Mutating a minibinder against peptidoglycan-recognition protein SD

The target is peptidoglycan-recognition protein SD from Drosophila simulans: EVPIVTRAEWNAKPPNGAIDSMETPLPRAVIAHTAGGACADDVTCSQHMRNLQNFQMSKQKFSDIGYHYLIGGNGKVYEGRSPSQRGAFAGPNNDGSLGIAFIGNFEKQAPNKEALDAAKELLEQAVKQAQLVEGYKLLGHRQVSATMSPGEALYALIQQWPNWSEEM

The starting binder has 66 residues: SEFRRKVLEQQLGDLAQFIALNILSDDDDDDDDSNSPAGRARKLRALIDYLQAMPRFLRDYFRKHR

In silico complex, binder last:
């Protein structure tokens, strides 16, 4: 069971607008990165979560942080939107997609082992909890949106993970 | 075209997030000075790397999707 830092624990703001619902279990998991700075401890990772939420709500006009889960370099999973809420990261492809973003920029370097392990455990837990269908497709963000996310280094790694699919 | 416009809008959104979270954020640790010469060099290198990667990504993306 992967430990999850709840919205209350990282001091998330409540959503400031409506969010469409989705029916779980979802057919896809999408791996992204935030493209921001990495974090290695609880205090810094929680601050990164608040900074991201503030940016996305105030400048991008999202109702809430756009991903369902985020992964810190401290090996912890951070709660974003509910899996039953539509995300805000891939336009039309938000429908049916569980969005998981690594905190950091993984163009040149992969996330550390703790973060990679946490993401793998989260995916297994999501299936057990019926957030994802058992045969879900694992995709990199760049496969479903015009983005460099999750970064070249991370993208190369996830193509070797179970359930990775070349097509949505 | 609308397809190209939507792609560029996504790229501008990605760039805005990158800048907000890497260049403008105030997330210094008291033991780490991100405004030191070394810290400023890291921010500049990150920005250069991002700007160098973007044209290659766009060229490949447009080739793949028309």
């Amino acid at each position: 069971e992967v430990p999850i830092v709840t919205r209350a624990e990282w001091n998330a703001k409540p959503p400031n607008g409506a969010i469409d619902s989705m029916e779980t279990p979802l057919p896809r998991a999408v791996i992204a990165h935030t493209a921001g700075g990495a974090c290695a401890d609880d205090v810094t990772c929680s601050q990164h979560m608040r900074n991201l939420q503030n940016f996305q709500m105030s400048k991008q006009k999202f109702s809430d942080i756009g991903y369902h889960y985020l992964i810190g370099g401290n090996g912890k999973v951070y709660e974003g939107r509910s899996p039953s809420q539509r995300g805000a990261f891939a336009g039309p492809n938000n429908d049916g997609s569980l969005g998981i973003a690594f905190i950091g920029n993984f163009e040149k370097q992969a996330p550390n082992k703790e973060a990679l392990d946490a993401a793998k455990e989260l995916l297994e837990q999501a299936v057990k909890q019926a957030q994802l269908v058992e045969g879900y497709k694992l995709l990199g963000h760049r496969q479903v949106s015009a983005t460099m996310s999750p970064g070249e280094a991370l993208y190369a790694l996830i193509q070797q993970w179970p359930n990775w699919s070349e097509e949505m | 075209s609308e397809f190209r416009r939507k792609v560029l809008e996504q790229q501008l959104g990605d760039l805005a997030q990158f800048i907000a979270l890497n260049i403008l954020s105030d997330d210094d640790d008291d033991d780490d000075d991100s405004n030191s010469p070394a810290g400023r060099a890291r921010k500049l290198r990150a920005l250069i790397d991002y700007l160098q990667a973007m044209p290659r990504f766009l060229r490949d993306y447009f080739r793949k999707h028309r």

The site combines a helical surface on the target, carrying H48, N51, L52, F55, Q56 and Q60, with loops that include T34 to G37 and S145 to M148. The binder's first helix runs across all three parts, its second helix rests against target A146 to M148, and the acidic loop between them passes target H48. All the structures and effects described here are computed predictions, untested by experiment.

The first step, Q11W, likely disfavors complex formation. Q11, in the binder's first helix, hydrogen bonds to the backbone of target A146, and with tryptophan there the binder cannot be placed reliably. The indole may be too bulky so close to the target's main chain. The starting design remains the parent sequence.

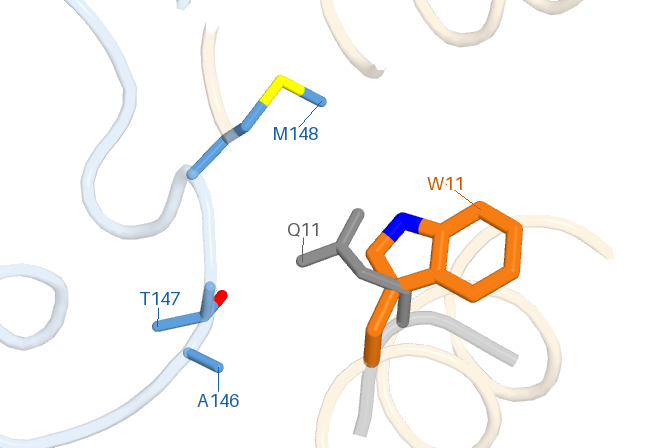
Q11W beside target A146, T147 and M148, with the old side chain in gray, the new one in orange and target residues in blue. Each close-up shows one of several predicted models, with close polar atoms joined by dashes; some don't hold up in repeat predictions, and the text doesn't count them.

Relative to the parent sequence, S25N is predicted to make a slightly better binder. S25, in the binder's loop, only grazes target N51, and the asparagine finds no consistent partner, so the contacts do not explain the gain. S25N is carried forward.

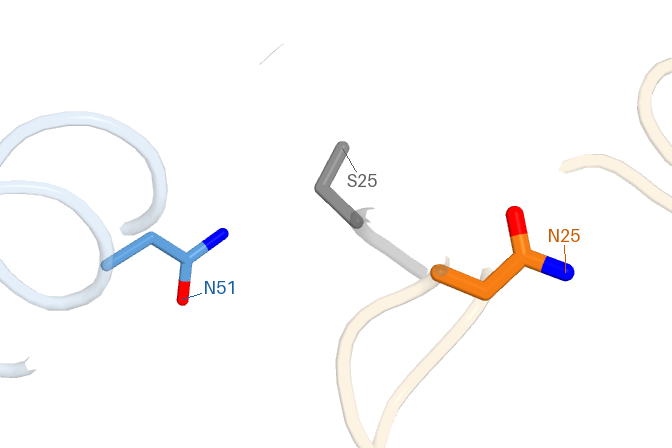
S25N with target N51.

With D28S, predicted affinity is essentially unaltered. Neither side chain at this loop position holds on to the target. Elsewhere, binder N22 and N25 gain hydrogen bonds to the target's G37 backbone and N51, respectively, while binder Q10 loses one to target S145 and binder D29 approaches the like charge of target D41. These shifts may cancel, and the mutation is not kept.

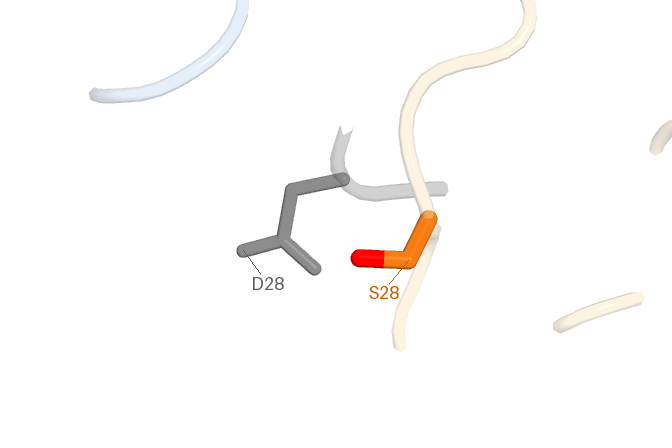
D28S, with the old binder laid onto the new pose and no target residue near enough to draw.

Making F18L and M54I together lowers predicted affinity sharply. Leucine in the first helix still lies against target A35, and isoleucine in the second brushes target M148 as methionine did. Despite new contacts around target H48 and N51, the first helix loses the hydrogen bonds from G13 to target Q60 and from N22 to the target's A35 backbone. The helix may be seated less well, but neither mutation can be blamed alone, and both are dropped.

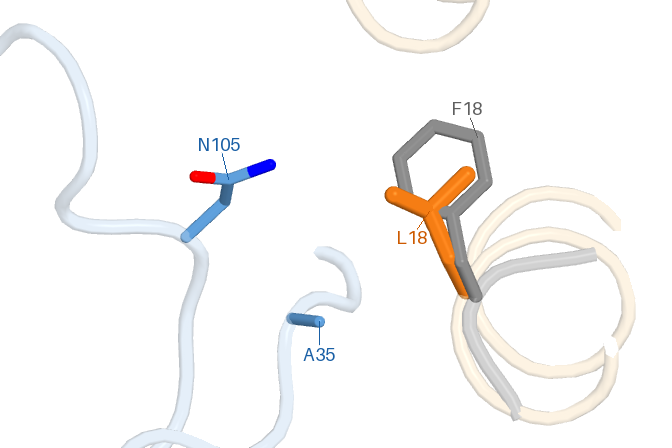
F18L with target A35 and N105.

Q10I likely disfavors complex formation strongly. From the first helix, Q10 hydrogen bonds to target S145 and the backbone of target A146. Isoleucine has no polar group to do either job, which may be why no dependable binding pose emerges. Q10 stays.

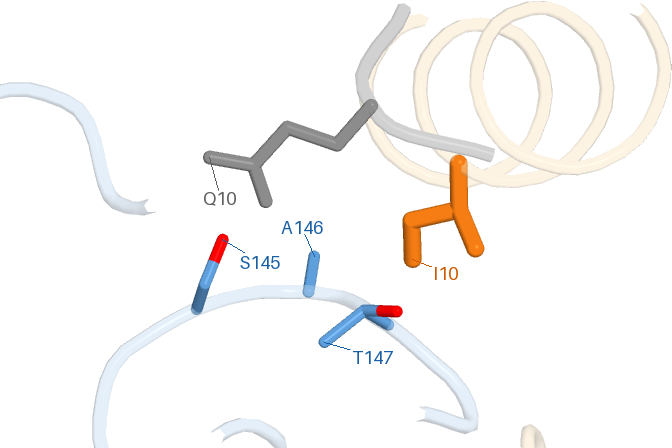
Q10I with target S145, A146 and T147.

Compared with the parent sequence, Q11S gives a poorer predicted binder. Serine is polar but apparently too short to keep glutamine's hydrogen bond to the backbone of target A146, a residue it scarcely reaches. New hydrogen bonds from binder N22 and D28 to target G37 and H48 do not appear to compensate, and the mutation is set aside.

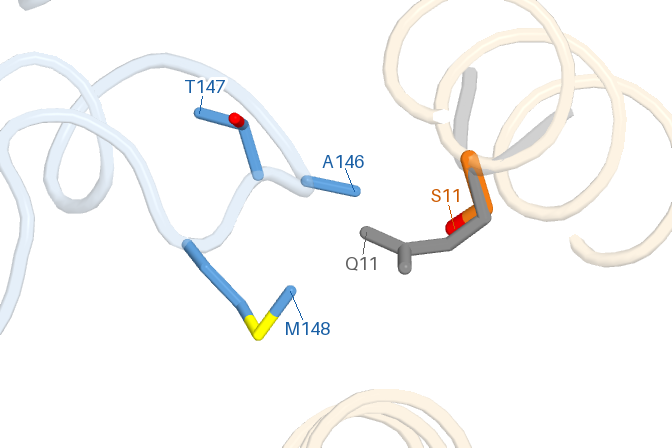
Q11S with target A146, T147 and M148.

For A46K, modelled affinity is slightly improved. Neither alanine nor lysine at this second-helix position makes a lasting target contact. Binder D27 gains packing against target H48, but its connection to the lysine is unclear. A46K joins S25N in the parent sequence.

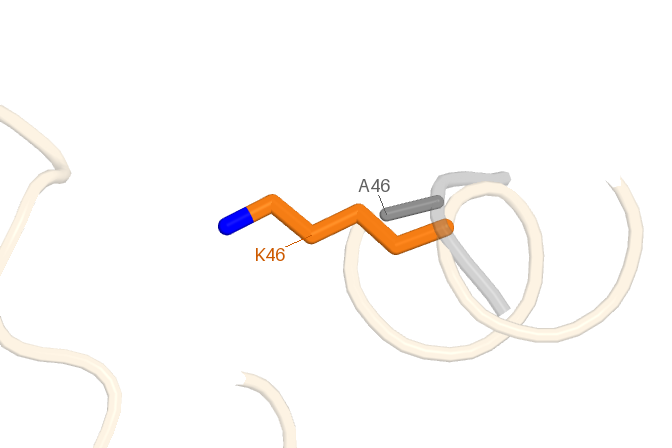
A46K, with no target residue near enough to draw.

The next mutation, D27Y, lowers predicted affinity. In the binder's loop, D27 lies against target H48 and hydrogen bonds to target N51. Tyrosine instead packs against target N51 and N54, bonding to N51 through its own backbone. The large ring may redirect the loop at the expense of the H48 contact. D27 is retained.

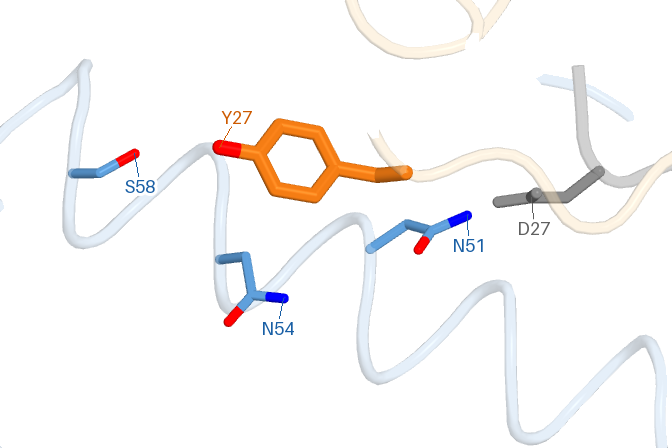
D27Y with target N51, N54 and S58, the old binder laid onto the new pose.

L21N likely works strongly against complex formation. L21 projects from the first helix onto target T34, G36 and L52, bridging a loop and the helical surface. Asparagine is similar in size, yet leaves the binder without a reliable placement. Presumably this spot needs a nonpolar group, since burying an amide is costly without hydrogen-bond partners. The leucine stays.

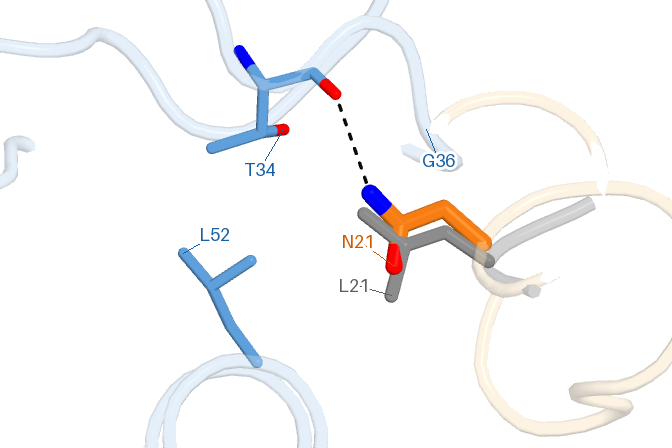
L21N with target T34, G36 and L52.

Against the parent sequence, N22H is predicted to make a far poorer binder. N22, in the first helix, hydrogen bonds to the backbone of target A35 and rests on target G36. Histidine bonds to the target backbone at A35, G36 and G37, but binder L21 loses its packing against target T34 and G36, and binder Q17 leaves target L52. The extra bonds seem to come at the price of displacing the neighbors, and N22 is kept.

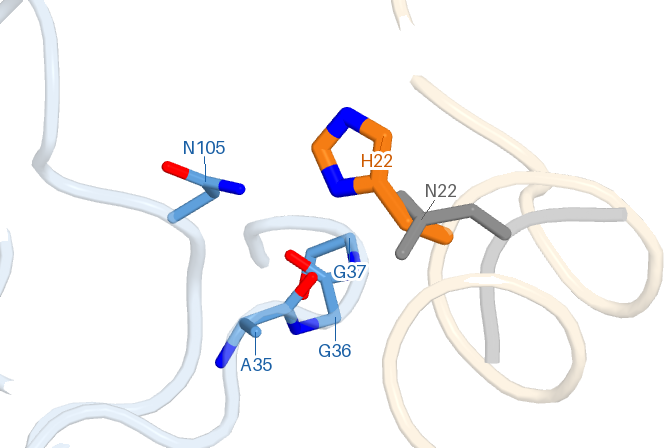
N22H with target A35, G36, G37 and N105.

With L21V, computed affinity is severely compromised. Leucine's contacts with target T34, G36 and L52 give way to an uncertain pose. Valine is nonpolar but shorter and branched at the beta carbon, so together with L21N this suggests that reach and shape matter as well as hydrophobicity. The parent sequence stands.

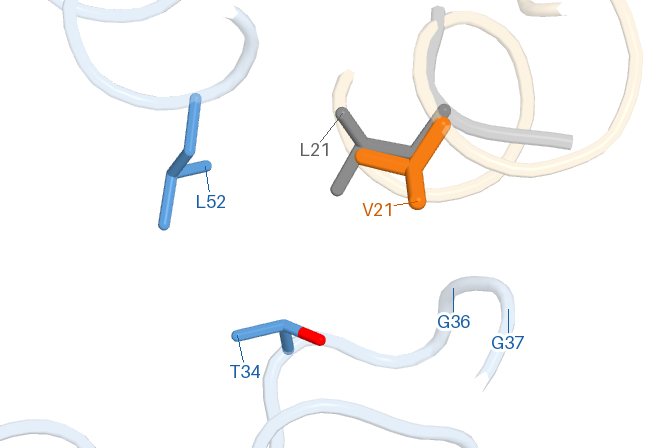
L21V with target T34, G36, G37 and L52.

Y61D brings predicted affinity down a long way. The tyrosine, on the second helix, covers target A146. Aspartate trades that packing for a salt bridge with target R142, while also coming close to target E152. Lost nonpolar contact and charge repulsion probably outweigh the new ion pair, and Y61 stays.

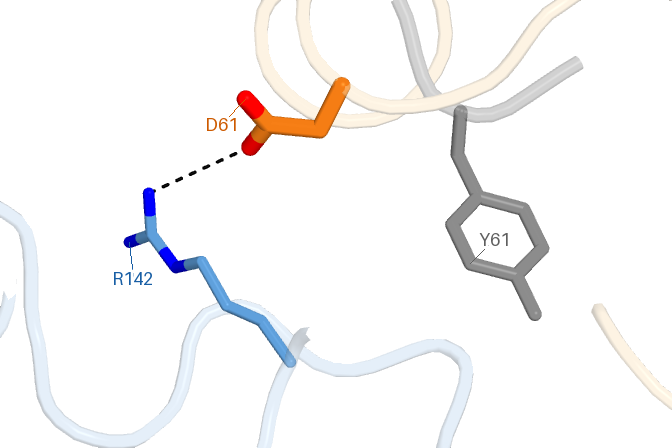
Y61D with target R142, the old binder laid onto the new pose.

D28S, now on the parent sequence carrying A46K, likely leaves complex formation unaffected. Here the aspartate only skims target G37 and H48, and serine makes no persistent contact, so there seems little to lose. The mutation is again left out.

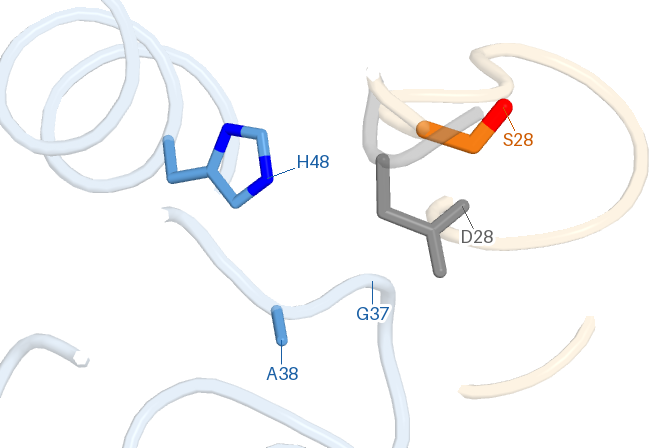
D28S with target G37, A38 and H48.

Relative to the parent sequence, L21Q with D49V is expected to make a much poorer binder. The pair replaces both the leucine that meets target T34, G36 and L52 and the second-helix aspartate that forms a salt bridge with target K108, and no trustworthy pose results. The earlier mutations at binder position 21 make L21Q a plausible cause, but this step cannot separate the two. Neither is kept.

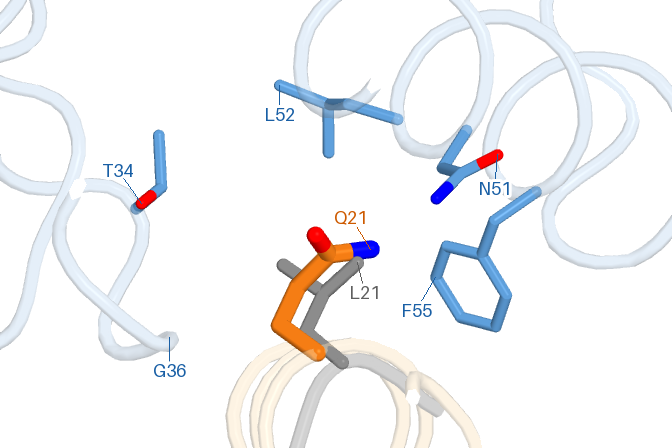
L21Q with target T34, G36, N51, L52 and F55.

For Q10M, predicted affinity is heavily compromised. Methionine is about as long as glutamine and packs against target S145 and A146, but the hydrogen bond to S145 is gone, as is the packing of binder D27 against target H48. Taken with Q10I, this suggests that nonpolar contact cannot replace the amide. Q10 remains.

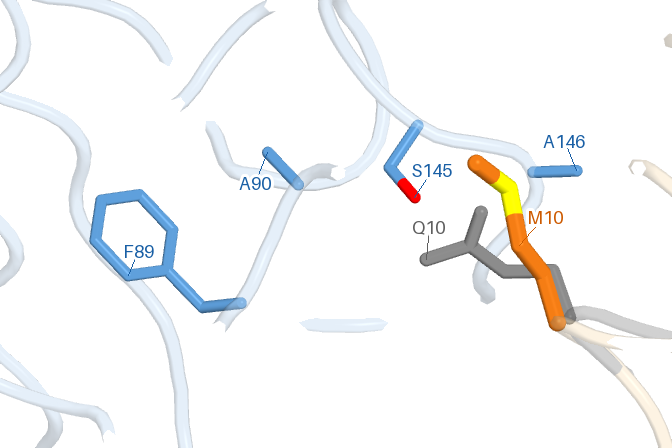
Q10M with target F89, A90, S145 and A146.

Combining Q11S with P55A raises predicted affinity. Serine again gives up the hydrogen bond to target A146, and binder position 55 has no stable target contact before or after. Nearby, however, binder A53 and M54 now pack against target M148, although binder D49 loses its salt bridge to target K108. Replacing a proline could let the second helix settle more regularly onto the target. That is an inference: Q11S alone was unfavorable on an earlier parent sequence, but P55A has not been made alone. Both are carried forward.

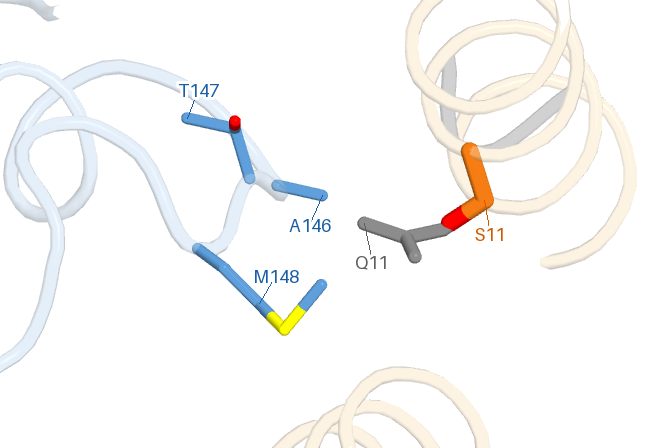
Q11S, made together with P55A, beside target A146, T147 and M148.

D27L likely makes little difference to complex formation. Leucine loses aspartate's hydrogen bond to target N51 but packs against target Q47, H48 and N51, while binder D28 gains hydrogen bonds to target G37 and H48. Unlike tyrosine, leucine preserves the H48 contact, which may be why it is tolerated. It is not adopted.

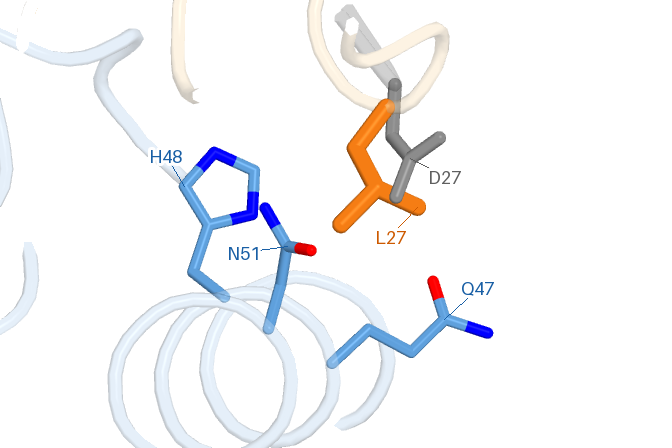
D27L with target Q47, H48 and N51.

On the present parent sequence, Q10M is predicted to make a poorer binder. Methionine keeps the packing against target A146 but again lacks the hydrogen bond to target S145. The return of the salt bridge between binder D49 and target K108 apparently does not make up for it, and the mutation is dropped.

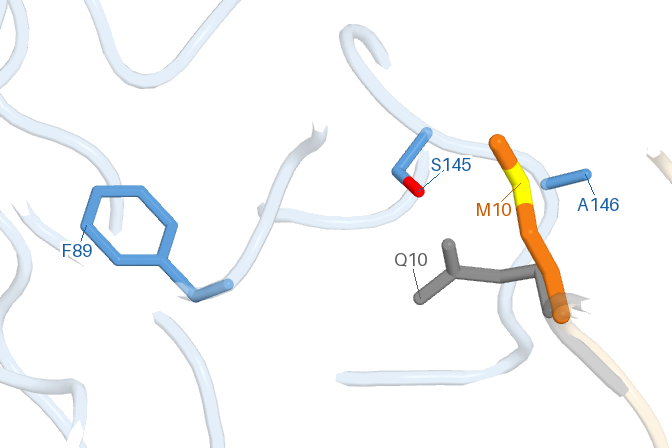
Q10M with target F89, S145 and A146.

The best design carries Q11S, S25N, A46K and P55A: SEFRRKVLEQSLGDLAQFIALNILNDDDDDDDDSNSPAGRARKLRKLIDYLQAMARFLRDYFRKHR

It is predicted to bind far better than the starting design, with moderate confidence in the modelled interface.

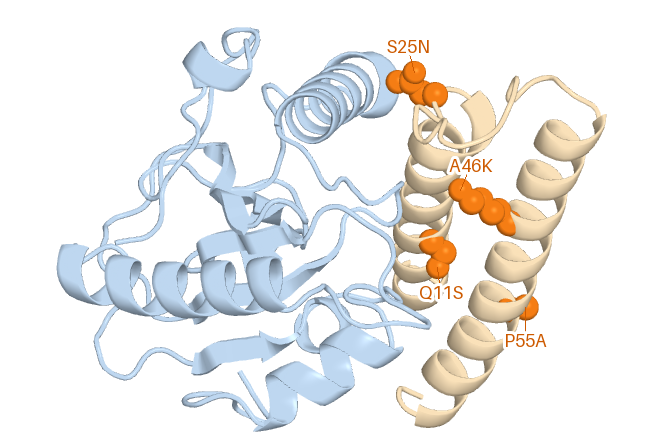
The final complex, with the target in pale blue, the binder in pale orange and the side chains changed by Q11S, S25N, A46K and P55A as orange spheres.

For this target, the predictions favor a first helix that combines fitted nonpolar packing with polar side chains along the target's loops. The clearest preferences are leucine at binder position 21, against target T34, G36 and L52, glutamine at 10, bonding to target S145, and asparagine at 22, bonding to the target's A35 backbone. Binder D14 and Q17 add hydrogen bonds, and binder A16 and A20 lie against target F55, though none of these was varied. On the second helix, the predictions favor a nonpolar face of Y50, A53, M54, F57 and Y61 over target A146 to M148. The binder's loop is more forgiving, accepting serine at 28 and either aspartate or leucine at 27. The models argue against polar or shorter residues at binder position 21, nonpolar ones at 10, bulky rings at 11, 22 or 27, and aspartate in place of the aromatic at 61.